# Designing a nanobody against a zinc ribbon protein

The surface this nanobody covers combines helices, rich in charged side chains, with neighbouring loops and the edge of a strand. It belongs to a C4-type zinc ribbon domain-containing protein from a candidate division WOR-3 bacterium, and the sequence shown may be just one domain. Every structure and outcome here comes from computational prediction, with no binding measured.

Target sequence: MNPTLELLRALEEFDMIIRDLQRPDYKKLGFAMGKNVVLFLKSVEEEREKIRKKIDKNLLAEYDRIKKRYGERVVVQVVKDFCGGCYVKLPSGIAARCQNEILTCPHCGRFLYRIK

Starting nanobody: EVQLLESGGGLVQAGDSLRLSCAASGRSISNNPMGWFRQAPGKEREFVAAISHDARDTYYADSVKGRFTISRDNAKNTVYLQMNSLKPEDTAIYYCAARNTYLIGMPWRADMYDYWGQGTQVTVSS

Modelled complex:
């Protein structure tokens, strides 16, 4: 897998952790965030910023644009030539090249990856 | 910073062909997807065509598919729109646009483009 794509996947993992811990229903169920959860969230935010500094600024801007549009599932798997985010079949040229290149879905703009 | 300048517009008759050029200056566009959009009076800007940085992927609006061809010459830092079999409904100001990244997802959305030219008028008489 392309190293930059691995960074983008890690970035989204941190973004999802932050989003989940800040959800109103999670905070209500947990009464108040304990000190360990607050420290964990701070550490995740720090690691998130470190990852963002390692990513090309133009790719990061695209990630942020797509995240703003959908909120989640910005970096998605290709499943049998389908985009795992919008479930539309990918053009054959895109589907064939996403193993070796950083590409986005033409339909939804999400970043594509393929596992082996 | 990139500056885009469209040229090649004009008045033509229905059925004619016309070739638009979009010259980029300030920096190379060899790593940038490019698009053509158009806007008729009183209408919203609509997508016409887009091309990936390496020209391997092209996208067209249904209304122009088969009649228009987008191409690029990275050595000249220029993008072209060949318009064949022109119709009166093709009358519009044509804009060239560029994306900051080499990614081309959602090529038909104007809000995915970061730099825009001032436009060139194309008028097709019946």

Residues are numbered sequentially along each chain, without an antibody numbering scheme. Each round mutates the template, meaning the best design so far, and is compared with it.

## Round 1: M106P

Q: The binder's Met106, in CDR3, rests against the target's Arg69, Cys108 and Gly109, and makes a backbone hydrogen bond with the target's Pro106. What does M106P do?

A: The modelled interface deteriorates sharply, and the template stays. No reliable binding arrangement emerges. Proline restricts the backbone and cannot donate a hydrogen bond, so it may distort this stretch of loop.

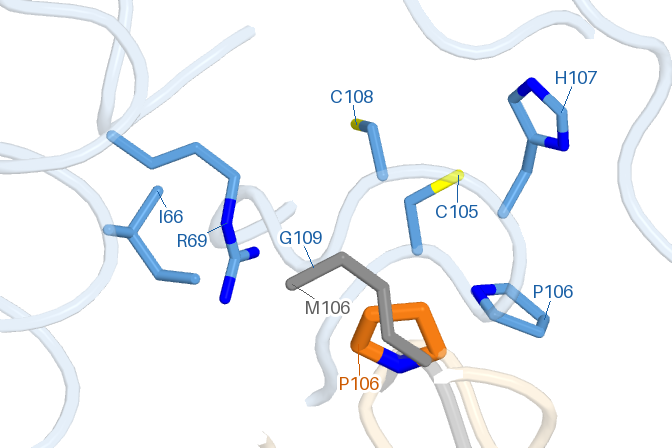
M106P beside target residues including Arg69, Pro106 and Cys108, with the old side chain gray, the new one orange and the target's residues blue. The close-ups each come from a single predicted structure, whose polar contacts are dashed; some don't hold up in repeat predictions, and the text doesn't count them.

## Round 2: R99V

Q: Arg99 in CDR3 forms a salt bridge with the target's Glu62, while lying near the similarly charged Arg65. How does R99V fare?

A: It comes out far behind in the prediction and is dropped. The nanobody can no longer be placed with confidence. Short, uncharged valine cannot pair with Glu62, a loss that probably outweighs any relief from repulsion.

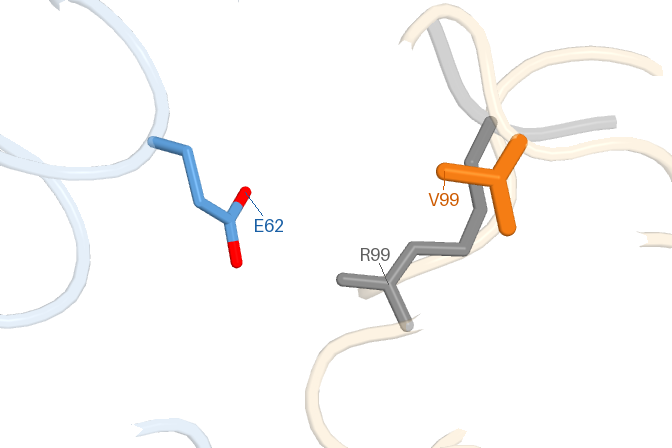
R99V with the target's Glu62.

## Round 3: I104W

Q: Ile104 in CDR3 only grazes the target's Thr104. What follows from I104W?

A: The modelled interface deteriorates, so isoleucine stays. Tryptophan makes just as little contact, and the binder's Asn100 loses its backbone hydrogen bond to the target's Asn58. The added bulk may disturb the loop, but the contacts offer no firm explanation.

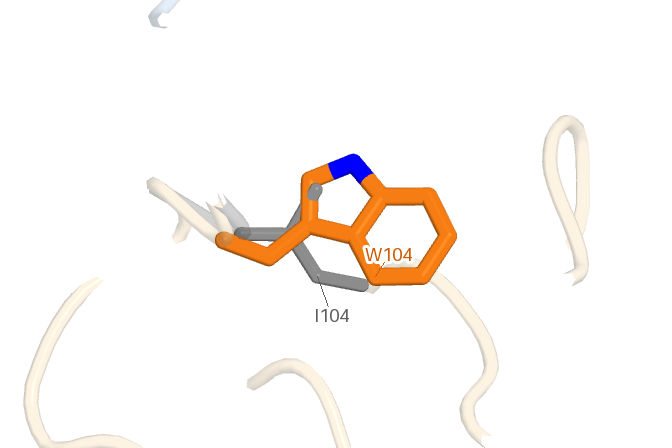
I104W, with no target residue near enough to be drawn.

## Round 4: D111S

Q: Asp111 in CDR3 makes a salt bridge with the target's Arg69. What is the effect of D111S?

A: The mutant falls far behind in the prediction and is discarded. Its position on the target becomes uncertain. Serine is polar but neutral, which suggests that the negative charge facing Arg69 matters.

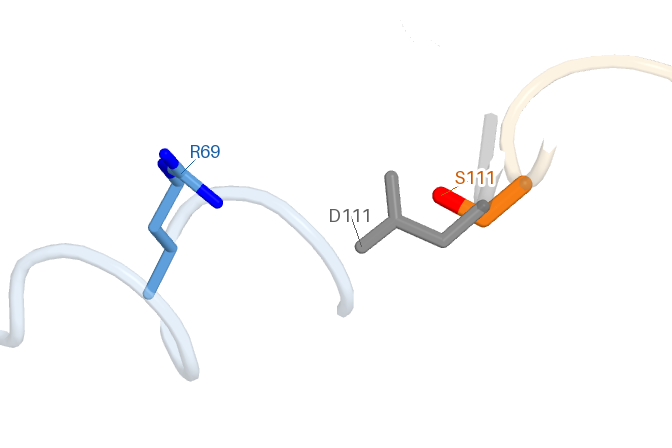
D111S with the target's Arg69.

## Round 5: T101N

Q: Thr101 in CDR3 lies against the target's Asn58 and Glu62. Does T101N change the picture?

A: The two designs come out about level, and the template is retained. Asparagine still touches Asn58 but no longer Glu62, so that contact seems to contribute little.

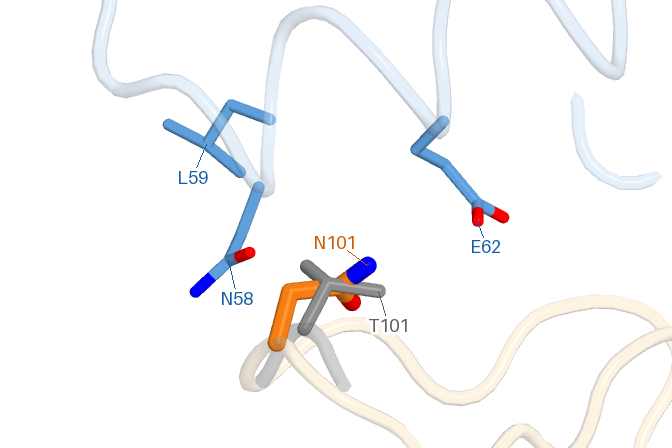
T101N with the target's Asn58, Leu59 and Glu62.

## Round 6: R99K, L103I and D111E

Q: The binder's Arg99 and Asp111 pair with the target's Glu62 and Arg69. Its Leu103, also in CDR3, nestles among the target's Leu59, Glu62, Ile102, Leu103, Thr104 and Phe111. What happens when R99K, L103I and D111E are combined?

A: The combination comes out behind in the prediction and is not kept. Both salt bridges survive, but isoleucine misses the target's Leu103 and Phe111, and the binder's Met106 loses its backbone hydrogen bond. Isoleucine's earlier branching may suit the hydrophobic patch less well, though no single mutation can be blamed.

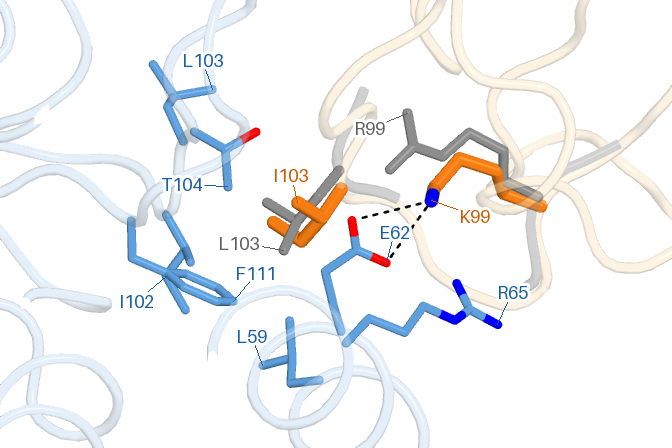
L103I and R99K with target residues including Leu59, Glu62, Arg65 and Phe111.

## Round 7: R56L

Q: Arg56 in CDR2 forms a salt bridge with the target's Glu101 and leans against Arg97, despite their like charges. Where does R56L leave the design?

A: The modelled interface deteriorates, and arginine stays. Leucine only brushes Arg97 and has no charge to offer Glu101. The salt bridge appears to be worth the nearby repulsion.

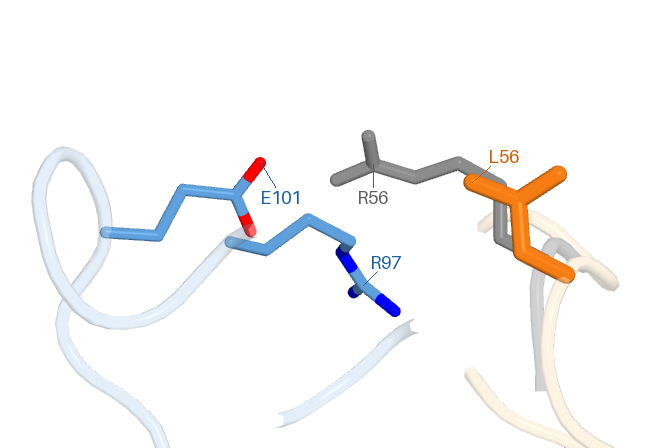
R56L with the target's Arg97 and Glu101.

## Round 8: N100S, G105S and M112K

Q: In CDR3, Asn100, Gly105 and Met112 make backbone hydrogen bonds to the target's Asn58, Thr104 and Arg65, respectively, and Met112 also rests on Arg65. How do N100S, G105S and M112K fare together?

A: They come out far behind in the prediction, and none is kept. There is no dependable model of the complex to inspect. Serine may crowd the glycine's place, or lysine may repel the target's arginines, but these effects cannot be separated.

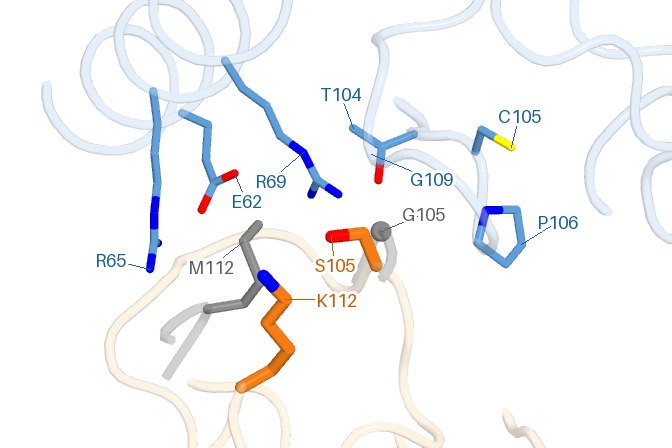
G105S and M112K with target residues including Arg65, Arg69 and Thr104.

## Round 9: R56Y

Q: The binder's Arg56 still pairs with the target's Glu101 and lies along Arg97. What does R56Y bring?

A: The modelled interface deteriorates severely, leaving the template in place. No convincing docked arrangement is found. Like leucine, tyrosine lacks the charge to complement Glu101, and its rigid ring may also fit poorly.

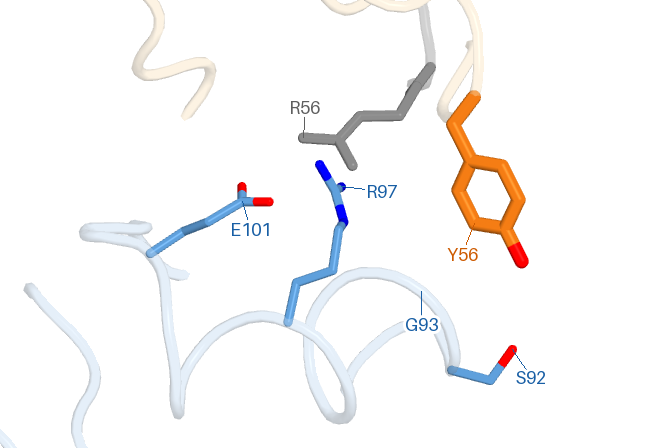
R56Y with the target's Ser92, Gly93, Arg97 and Glu101.

## Round 10: P107V

Q: Pro107 in CDR3 sits against the target's Pro106. What is the result of P107V?

A: The modelled interface improves, and this mutant becomes the template. Valine keeps the contact and adds a backbone hydrogen bond with the target's Pro106, plausibly through the amide hydrogen that proline lacks. The binder's Ile104 now touches that proline too, and Trp108 bonds to the backbone of the target's His107. These gains seem to outweigh the loss of the binder's Asn100 and Met106 backbone bonds and of its contact with the target's Leu103.

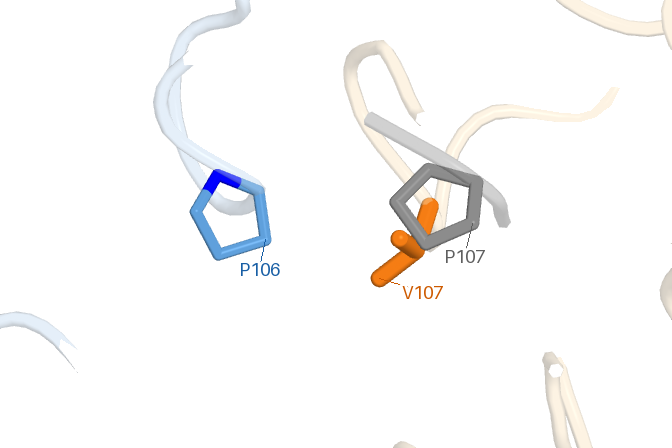
P107V with the target's Pro106.

## Round 11: L103F, W108Y and R109E

Q: The binder's Leu103 occupies the patch around the target's Leu59, Ile102 and Phe111. Further along CDR3, Trp108 touches and hydrogen-bonds to the target's His107, and Arg109 lies against the like-charged Arg69. What comes of L103F, W108Y and R109E?

A: This design comes out ahead in the prediction, and all three mutations are carried forward. Phenylalanine keeps leucine's contacts, tyrosine touches His107 without the hydrogen bond, and glutamate scarcely reaches Arg69. The binder's Tyr102 leaves Leu59, and Met112 stops resting on Arg65. Relief of charge repulsion or a fuller hydrophobic fit could explain the gain, but neither is tested alone.

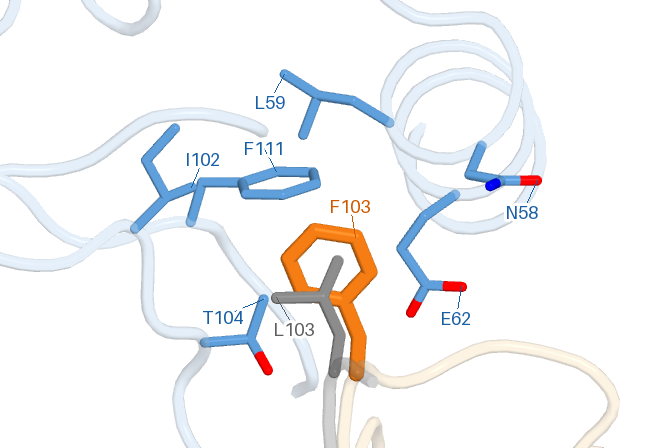
L103F with target residues including Leu59, Ile102 and Phe111.

## Round 12: E109D

Q: The binder's Glu109 has only glancing contact with the target's Arg69. How does E109D compare?

A: The modelled interface is essentially unchanged, so glutamate stays. Aspartate forms a salt bridge with Arg69 while the binder's Asp111 loses its own, and Met106 gains contact with the target's His107. One charge pair apparently just replaces another.

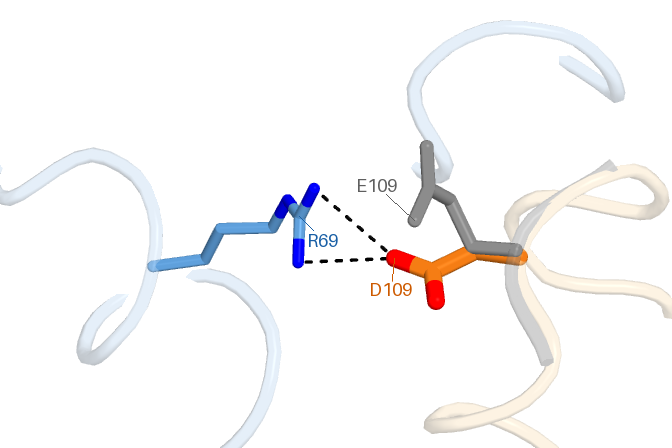
E109D with the target's Arg69.

## Round 13: D57M

Q: Asp57 in CDR2 makes a salt bridge with the target's Arg97. What happens with D57M?

A: It lands far behind in the prediction and is set aside. The complex cannot be modelled confidently. Methionine probably leaves Arg97 without a countercharge, close to the binder's positive Arg56.

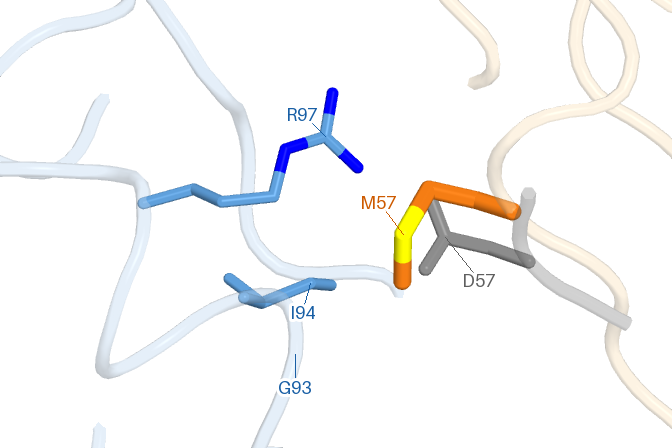
D57M with the target's Gly93, Ile94 and Arg97.

## Round 14: M106A

Q: In the current template, the binder's Met106 touches the target's Arg69 and Cys108. What does M106A do?

A: The modelled interface improves, making this the new template. Alanine keeps the Cys108 contact, and the binder's Met112 now rests against Arg69. A small side chain may let the neighbours settle better, without the backbone restriction that proline imposes.

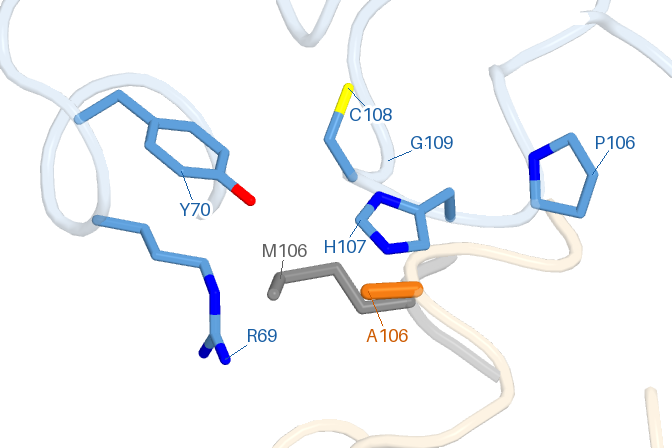
M106A with target residues including Arg69, His107 and Cys108.

## Round 15: R99W, V107L and M112L

Q: The binder's Arg99 pairs with the target's Glu62, Val107 touches and bonds to the target's Pro106, and Met112 bonds to Arg65 while touching Arg69. How do R99W, V107L and M112L fare together?

A: The modelled interface deteriorates greatly, and the template stands. Both leucines preserve the earlier contacts, but tryptophan loses the salt bridge and merely skims Arg65. The backbone bond to the target's Thr104 shifts from the binder's Gly105 to Ile104, and Asp111 loses one to Arg65. The missing charge is the likeliest cause, given round 2, although it is not isolated here.

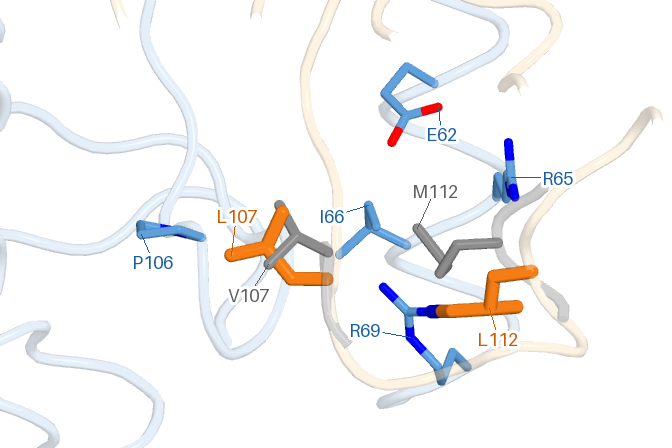
M112L and V107L with target residues including Arg65, Arg69 and Pro106.

## The final design

The best design is the template from round 14, carrying L103F, M106A, P107V, W108Y and R109E. It comes out far ahead of the starting nanobody in the prediction, with a confidently modelled interface.

Final sequence: EVQLLESGGGLVQAGDSLRLSCAASGRSISNNPMGWFRQAPGKEREFVAAISHDARDTYYADSVKGRFTISRDNAKNTVYLQMNSLKPEDTAIYYCAARNTYFIGAVYEADMYDYWGQGTQVTVSS

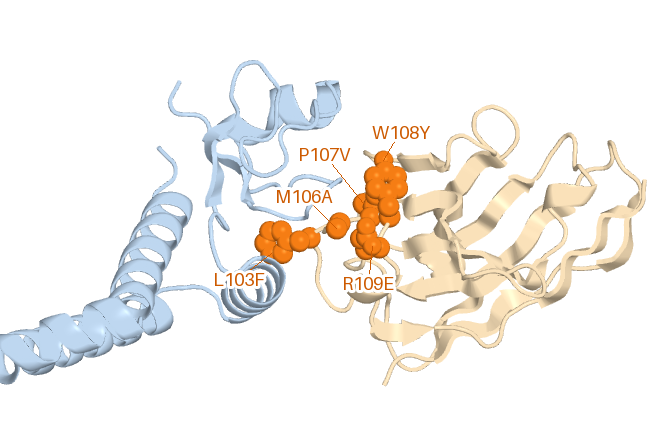
The whole final complex, with the target pale blue, the binder pale orange and side chains that differ from the start as orange spheres.

## What this target wants from a binder

The predictions favor complementary charges. The binder's Arg56 and Asp57 pair with the target's Glu101 and Arg97, and its Arg99 pairs with Glu62. In the final model, the binder's Glu109 and Asp111 both form salt bridges with the target's Arg69, and Asp114 forms one with Arg65.

Alongside these charges, the favored CDR3 has a large hydrophobic residue at 103, where phenylalanine meets the target's Leu59, Ile102 and Phe111. It has a small alanine at 106 and a valine at 107 whose backbone can bond to the target's Pro106. The binder's Gly105 and Met112 supply further backbone bonds, and its Tyr59 and Tyr108 cover the target's Pro106 and His107.

The predictions argue against neutral replacements at binder positions 56, 57, 99 and 111, against proline at 106 or 107, and against tryptophan at 104.